Scientist: The target is a YopX protein domain-containing protein from a Cyclobacteriaceae bacterium: MTRIFKFKAWDITNKQLKRLGAVTLTKGELKLENHIILQFTGYVDKFGQEIYEDDILLSKGEERSRVVWSEEHNSWRLEQNGELVTLTQVFTQTTMRLCNFYEQDI

The starting design is a 79-residue minibinder: MKEINFEMDSGKPYVENNKLILDAIVIKEPNSDDPLPLGIKVLELKVVEKEGKKYLYLKIKFKDEDGEIREASFLFELQ

Folding the sequences together gives this model.
């Protein structure tokens, strides 16, 4: 089995979500101060869009869920109406990725 | 102290034109038939120096086949 690691970053200063495919080194160092690193979960939505940490998914019936890491369960879960529910590929394939949580902070 | 035998795959980080290319870091997990990666959280991602060489350091936590929470770390050599 192969496992793939992909990342996005929320730039707190410039309020931008960006894919971390390439990062310019500053004096030979990776400097990501004032960034929030967001991890690819391995799941995709109904259109094949990759789902990252803190993404907002729209489900049938117009309900929104936030993809979060649960320390209690040691797994990715959905936060819905203040509750954590199990994240499954069967469910995410019925959803549409709308945005990331931090992008809503306009 | 059990070690999980991860193998490096083709998609590894490198430096090109003073940019660190992070795209599609890929590892192999032996003896796993799981169709999708589950329960892996990146704990650390940073550049470190060891013996005059630079590496990308990746630390993860995950749940093994027995349901135990484990940690693993990787060093990807950079030019």
């Amino acid at each position: 089995m192969t496992r793939i690691f992909k990342f996005k970053a929320w730039d707190i200063t410039n309020k931008q979500l960006k894919r971390l495919g390439a990062v310019t080194l500053t004096k030979g160092e990776l400097k990501l101060e004032n960034h929030i690193i967001l991890q690819f979960t391995g799941y995709v939505d109904k259109f094949g869009q990759e789902i990252y940490e803190d993404d907002i998914l729209l489900s049938k019936g117009e309900e929104r869920s936030r993809v979060v890491w649960s320390e209690e369960h040691n797994s990715w879960r959905l936060e819905q109406n203040g509750e954590l529910v199990t994240l499954t590929q069967v469910f995410t394939q019925t959803t549409m990725r709308l945005c990331n949580f931090y992008e809503q902070d306009i | 102290m059990k070690e999980i035998n991860f193998e490096m795959d083709s998609g590894k980080p490198y430096v090109e034109n003073n940019k660190l290319i992070l795209d599609a870091i890929v590892i192999k997990e032996p003896n796993s038939d799981d169709p999708l990666p589950l329960g892996i959280k990146v704990l650390e991602l940073k550049v470190v120096e060891k013996e005059g060489k630079k590496y990308l350091y990746l630390k993860i936590k995950f749940k093994d086949e027995d349901g135990e929470i484990r940690e693993a770390s990787f060093l990807f050599e950079l030019q």

Where do they meet?

Colleague: Binder strands pair with target residues 1–5 and 21–25, and several hydrophobic side chains gather around target Phe5 and Phe7. Binder Lys41 and Lys61 reach target Trp69, forming salt bridges with target Glu53 and Glu71 respectively. All structures and binding changes here are computed, not measured. Each trial edits the template, meaning the best binder so far.

Scientist: Binder Asp9 grazes target Thr2, while Ile25 pairs backbones with target Phe5 and packs against it. Judge p.Asp9Glu/p.Ile25Lys: does predicted binding drop?

Colleague: Yes, sharply, and no reliable pose emerges. Lysine may bring an unwelcome charge to a hydrophobic patch, though either edit could be responsible.

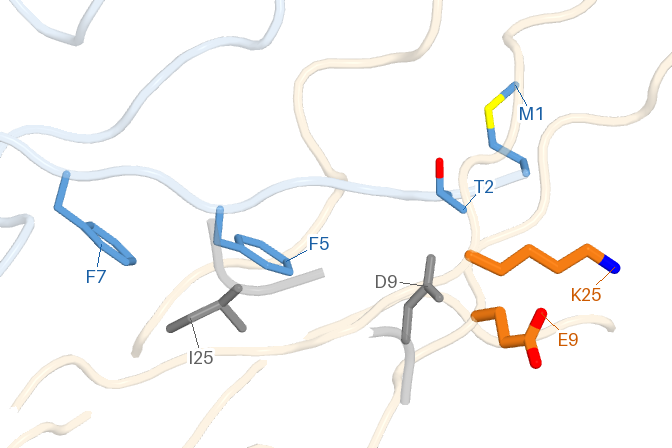
p.Asp9Glu/p.Ile25Lys overlaid on the earlier pose near target Thr2 and Phe5, with old side chains gray, new ones orange and target residues blue. Here and below, any dashes link polar atoms that lie close in one sampled model; a bond that most other predictions lack is treated as absent in the text.

Scientist: Binder Ile21 touches target Ala22; Ile40 touches target Arg3 and Phe5, its backbone hydrogen-bonding to Gln39. Would p.Ile21Pro/p.Ile40Pro be a step backward?

Colleague: Yes, predicted binding worsens, leaving the pose uncertain. Proline lacks an amide hydrogen and restricts the backbone, which could disturb either segment.

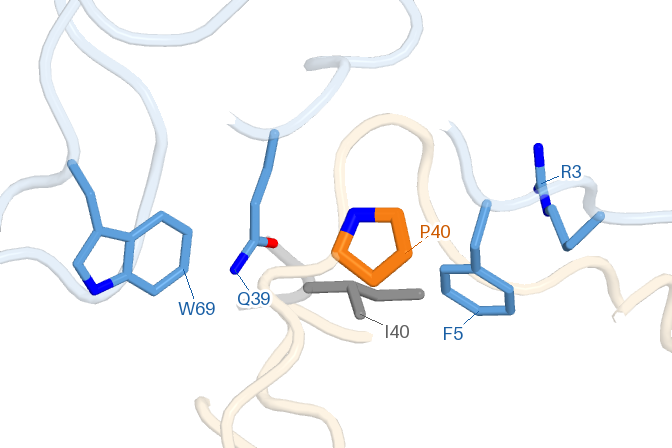
p.Ile40Pro near target Arg3, Phe5 and Gln39.

Scientist: Binder Leu45 rests on target Phe7, and Ile69 on target Asn74. Is the predicted effect of p.Leu45Tyr/p.Ile69Leu on affinity positive, negative or null?

Colleague: Negative, with no dependable pose. Tyrosine may be too bulky beside Phe7, but it isn't tested alone.

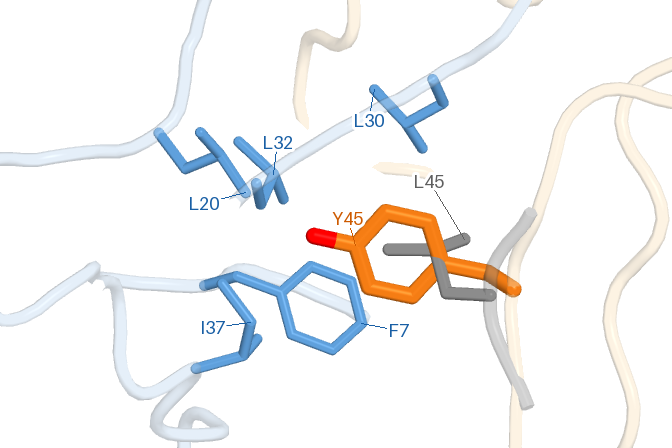
p.Leu45Tyr near target Phe7 and Leu30.

Scientist: Binder Pro37 brushes target Arg3, and Leu58 contacts target Phe5. Should p.Pro37Tyr/p.Leu58Tyr be considered a gain-of-binding variant?

Colleague: No, it is predicted to lose binding, and its placement is unclear. Losing proline might loosen the loop, or tyrosine might crowd Phe5.

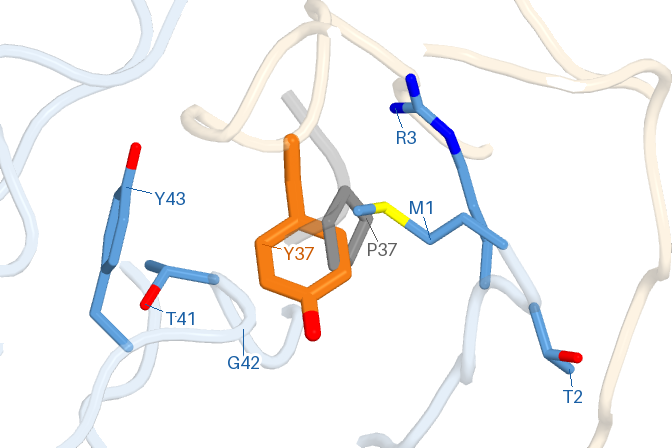
p.Pro37Tyr near target Arg3 and Tyr43.

Scientist: Binder Ile25 sits against target Phe5, and Glu29 pairs backbones with target Met1. Judge p.Ile25His/p.Glu29Ile: does modelled binding drop?

Colleague: Yes, and the pose is unreliable. Histidine's polar ring may fit poorly where isoleucine sat, although the other edit could contribute.

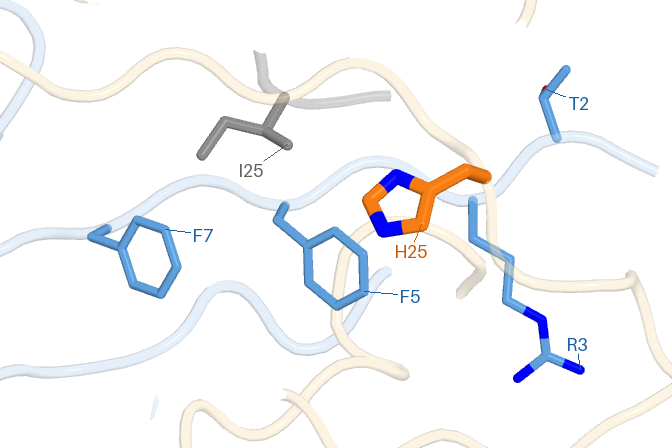
p.Ile25His overlaid on the earlier pose near target Phe5 and Phe7.

Scientist: Binder Leu20 pairs with target Val23 and covers target Leu25 and Leu30; binder Leu22 pairs with target Gly21. Would p.Leu20Ser/p.Leu22Val be a step backward?

Colleague: Yes, expected binding weakens, without a trustworthy pose. Serine removes hydrophobic cover, and valine's branching may strain the loop.

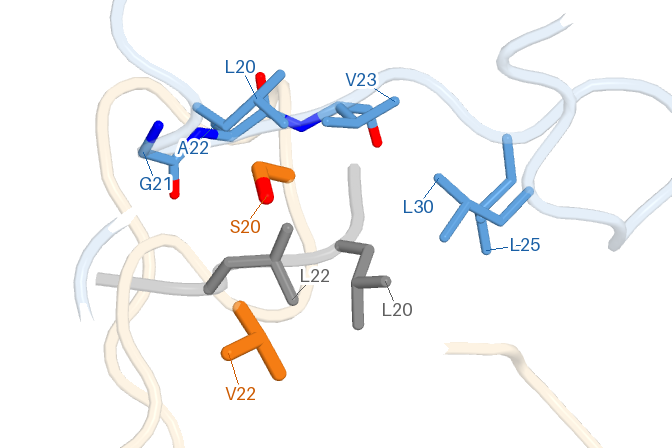
p.Leu20Ser/p.Leu22Val overlaid on the earlier pose near target Gly21, Val23, Leu25 and Leu30.

Scientist: Binder Ile27 pairs with target Arg3 and touches Phe5; binder Lys61 meets target Trp69 and Glu71. What is the predicted effect of p.Ile27Thr/p.Lys61Arg?

Colleague: Essentially null, so the template stays. Both aromatic contacts go, but the pairing and salt bridge survive. New hydrogen bonds from the binder's backbone to target Arg19 and Asn74 may compensate.

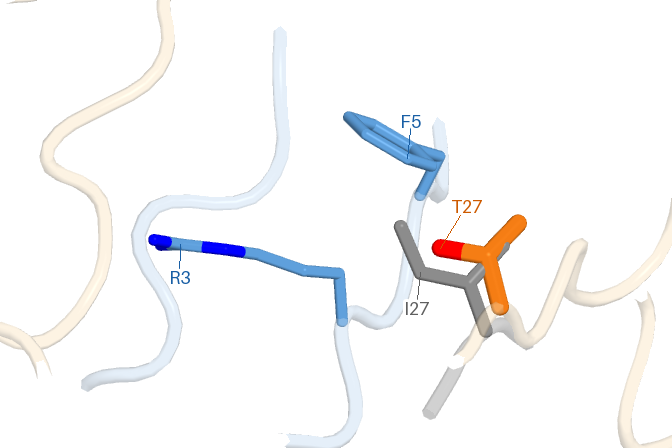
p.Ile27Thr beside target Arg3 and Phe5.

Scientist: Binder Leu20 covers target Leu25 and Leu30, and Ile40 lies against target Arg3 and Phe5. Does p.Leu20Ala/p.Ile40Val gain binding?

Colleague: No, it is predicted to be neutral and isn't kept. Ala20 retains its backbone pairing and target Leu25 but loses Leu30, while Val40 preserves isoleucine's contacts. Smaller nonpolar side chains apparently suffice.

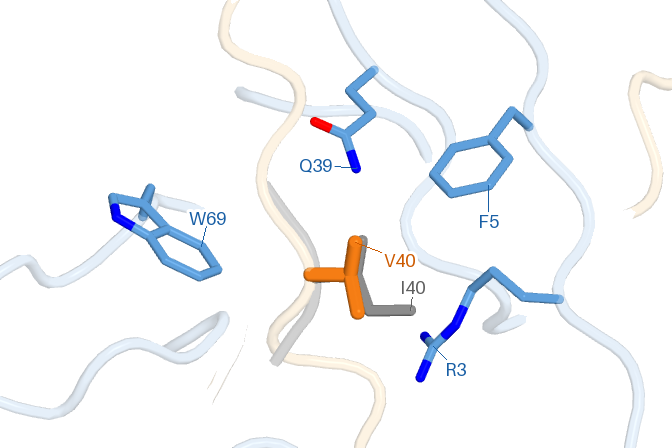
p.Ile40Val near target Arg3, Phe5 and Gln39.

Scientist: Binder Leu22 hydrogen-bonds to target Gly21 through their backbones, and Lys28 touches target Thr2. Judge p.Leu22Tyr/p.Lys28Leu: does predicted binding drop?

Colleague: Yes, and no convincing pose forms. Both replacements at 22 accompany losses, hinting that leucine's shape matters, but neither is isolated.

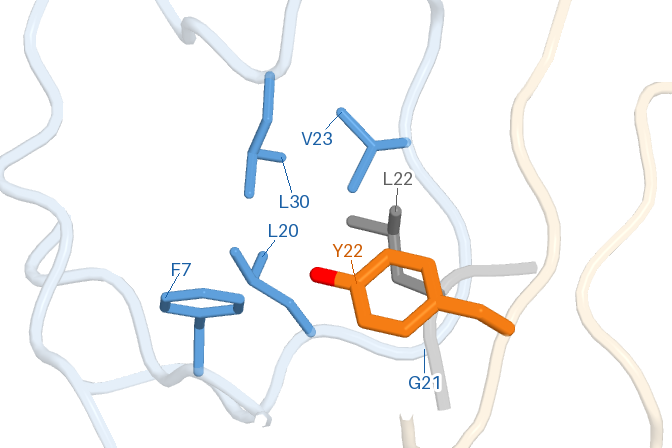
p.Leu22Tyr near target Leu20, Gly21 and Val23.

Scientist: Binder Leu36 skims target Met1, and Gly39 lies loosely by target Trp69, Asn74 and Ser75. Would p.Leu36Ile/p.Gly39Ser be a step backward?

Colleague: No, a predicted step forward, and it becomes the template. Ser39 packs against target Trp69 and Ser75, plausibly filling space that glycine left empty, while Ile36 only grazes target Tyr43. Binder Leu45 also takes over target Leu30 from Val47. The credit can't be divided between the edits.

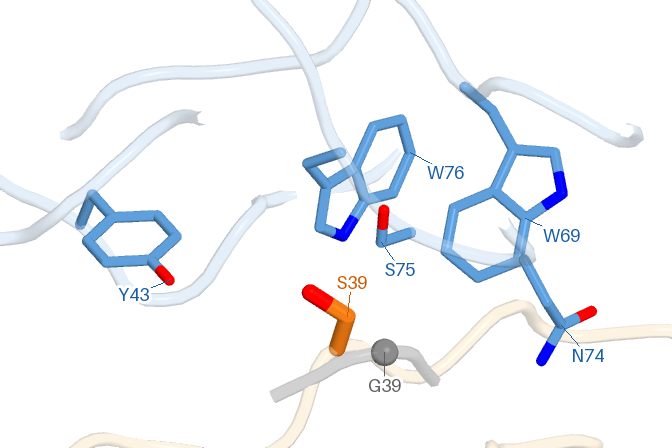
p.Gly39Ser near target Trp69, Asn74 and Ser75.

Scientist: Binder Ile25 pairs with and packs against target Phe5; Val47 now only brushes target Leu25 and Gly28. How does p.Ile25Tyr/p.Val47Thr affect predicted affinity?

Colleague: Very negatively. The binder shifts: Tyr25 has no steady contact, Thr47 pairs with target Gly28, and binder Leu20 now pairs with target Phe5. Binder Val15 and Asn18 lose target Leu25. Possibly the large ring doesn't fit the original strand alignment.

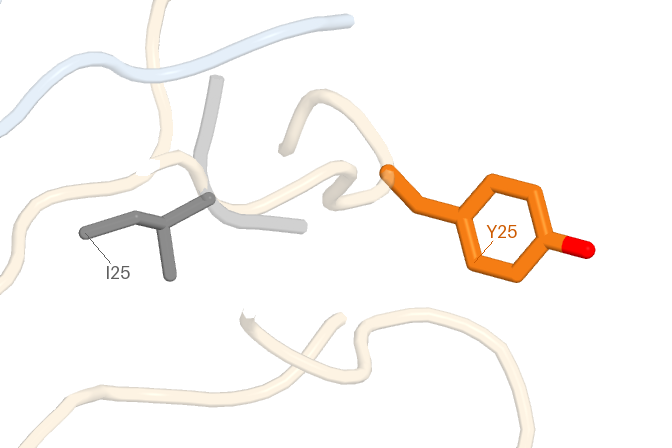
p.Ile25Tyr with the old binder laid onto the new pose, and no target residue close enough to draw.

Scientist: Binder Ala24 hardly reaches target Ile4 and Phe5. Should p.Ala24Glu be considered a gain-of-binding variant?

Colleague: Yes, it is predicted to gain binding and becomes the template. Glu24 packs against target Ile4 and forms a salt bridge with Lys6. Its reach and negative charge probably explain the gain, which comes even though binder Ile25 loses its Phe5 packing.

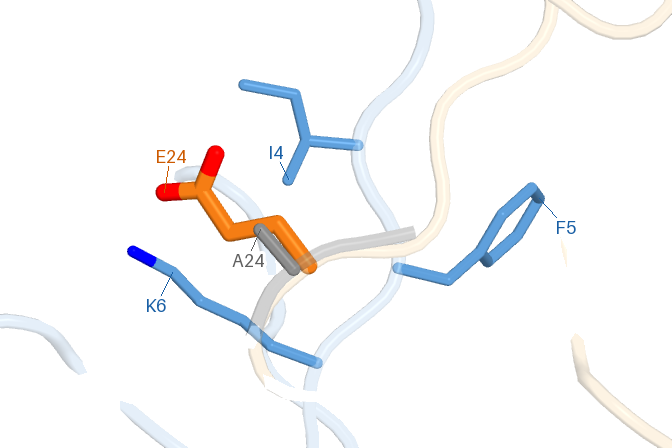
p.Ala24Glu beside target Ile4, Phe5 and Lys6.

Scientist: Binder Val42 contacts target Phe5, Phe7 and Gln39, while Leu45 contacts target Phe7 and Leu30. Judge p.Val42Leu/p.Leu45Ile: does modelled binding drop?

Colleague: Yes, steeply. Leu42 keeps Phe7 and its backbone bond to Gln39, but stops packing on Phe5 and Gln39. Ile45 holds only Leu30. Binder Leu58 loses Phe5 too, though Ile25 regains it. Both edits stay hydrophobic, so branching and fit appear to matter here.

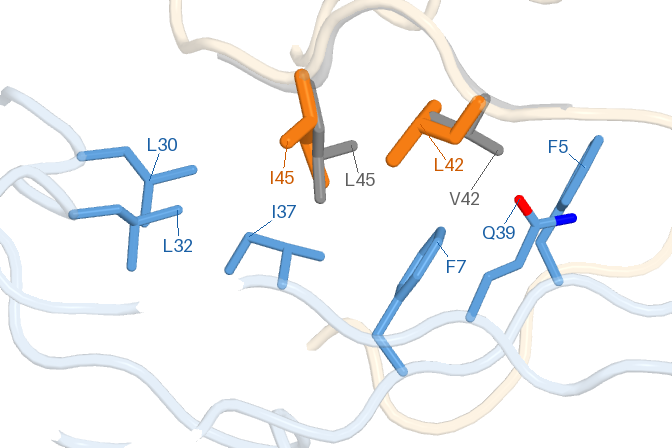
p.Val42Leu/p.Leu45Ile near target Phe5, Phe7, Leu30 and Gln39.

Scientist: Binder Ser39 touches target Trp69 and Ser75; Ile40 touches target Arg3 and Phe5. Would p.Ser39Asn/p.Ile40Ser be a step backward?

Colleague: No, predicted binding improves, giving a new template. Asn39 keeps Ser75 and trades Trp69 packing for a hydrogen bond to target Trp76's backbone. Ser40 hydrogen-bonds to Arg3 and retains its backbone bond to target Gln39. Binder Leu38 settles onto target Gly42 and Tyr43, and Ile25 recovers Phe5. Together, these polar edits may seat the loop better.

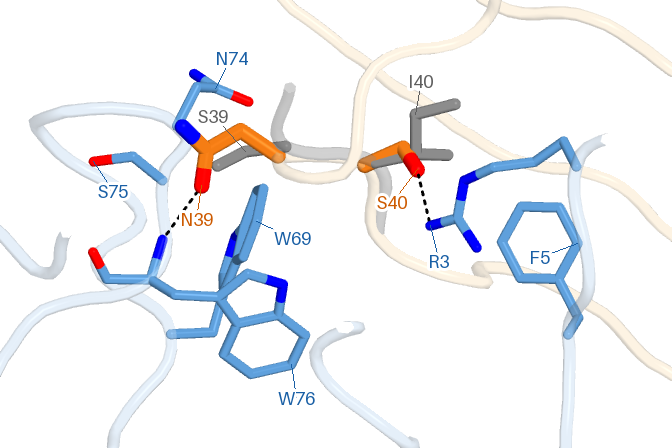
p.Ser39Asn/p.Ile40Ser near target Arg3, Ser75 and Trp76.

Scientist: Binder Ile27 pairs with target Arg3 and touches Phe5, while Ser40 hydrogen-bonds to Arg3. Is p.Ile27Leu/p.Ser40Ile positive, negative or null for predicted affinity?

Colleague: Negative. Leu27 keeps the same contacts, and Ile40 packs against Arg3 and Phe5 but loses serine's hydrogen bond. Binder Lys63 also stops packing on target Asn74. That suggests serine suits this version of the loop, although Leu27 may share the blame.

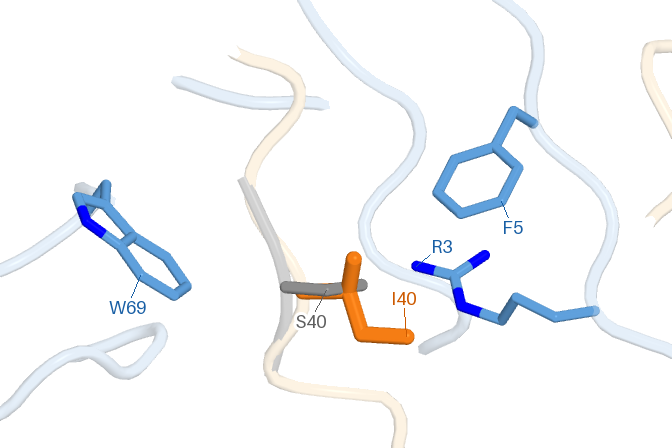
p.Ser40Ile beside target Arg3 and Phe5.

Scientist: Binder Leu38 contacts target Arg3, Gly42 and Tyr43, its backbone bonding to Trp76. Binder Asn39 touches target Ser75 and bonds to Trp76's backbone. Does p.Leu38Gln/p.Asn39Ser gain binding?

Colleague: No, it is expected to lose binding. Gln38 merely grazes target Thr41 and Trp76, and Ser39 skims Trp69 and Asn74. Both Trp76 bonds disappear. Serine at 39 featured in an earlier gain, so losing leucine's packing may matter, but the edits aren't separated.

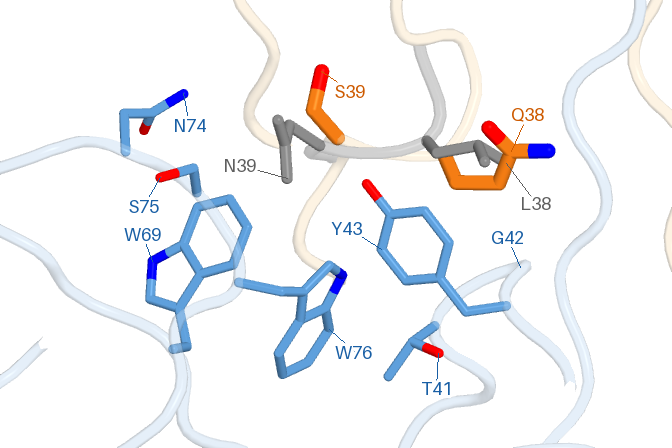
p.Leu38Gln/p.Asn39Ser near target Gly42, Tyr43, Ser75 and Trp76.

Scientist: Which design is best overall?

Colleague: The template carrying p.Ala24Glu/p.Leu36Ile/p.Gly39Asn/p.Ile40Ser. Its interface is confidently modelled, and it is predicted to bind far better than the start: MKEINFEMDSGKPYVENNKLILDEIVIKEPNSDDPIPLNSKVLELKVVEKEGKKYLYLKIKFKDEDGEIREASFLFELQ

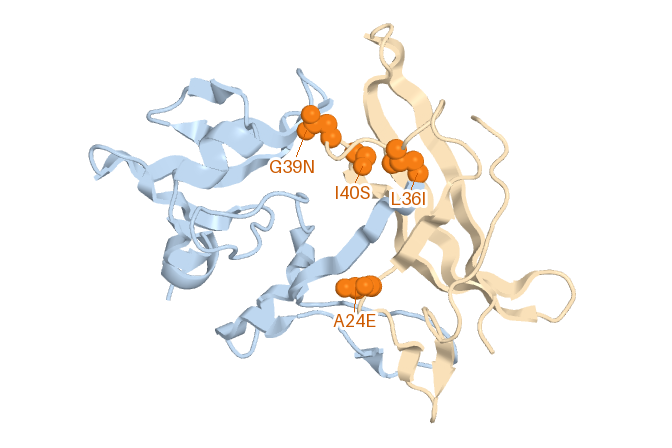
The final complex, with the target pale blue, the binder pale orange and side chains differing from the start as orange spheres.

Scientist: What does this target want from a binder?

Colleague: The predictions favor backbone pairing along both target edges, through binder residues 18–23 and 25–29, and closely fitted aliphatic side chains around target Phe5 and Phe7: binder Ile25, Val42, Leu45, Leu58 and Ile60.

Around that core, they favor an acidic binder residue at 24 facing target Lys6, leucine at 38 against target Tyr43, and small polar residues at 39 and 40 bonding to target Trp76 and Arg3. Positive charges at binder 41 and 61 complement target Glu53 and Glu71. Binder positions 20 and 27 can tolerate the smaller alanine and threonine, respectively.

They disfavor charged or aromatic replacements at binder 25, tyrosine at 22, 45 or 58, proline at 21 or 40, and altered branching at 42 and 45. Those warnings come from paired edits, so they are tentative for any single position. Only Glu24 has a predicted benefit shown on its own.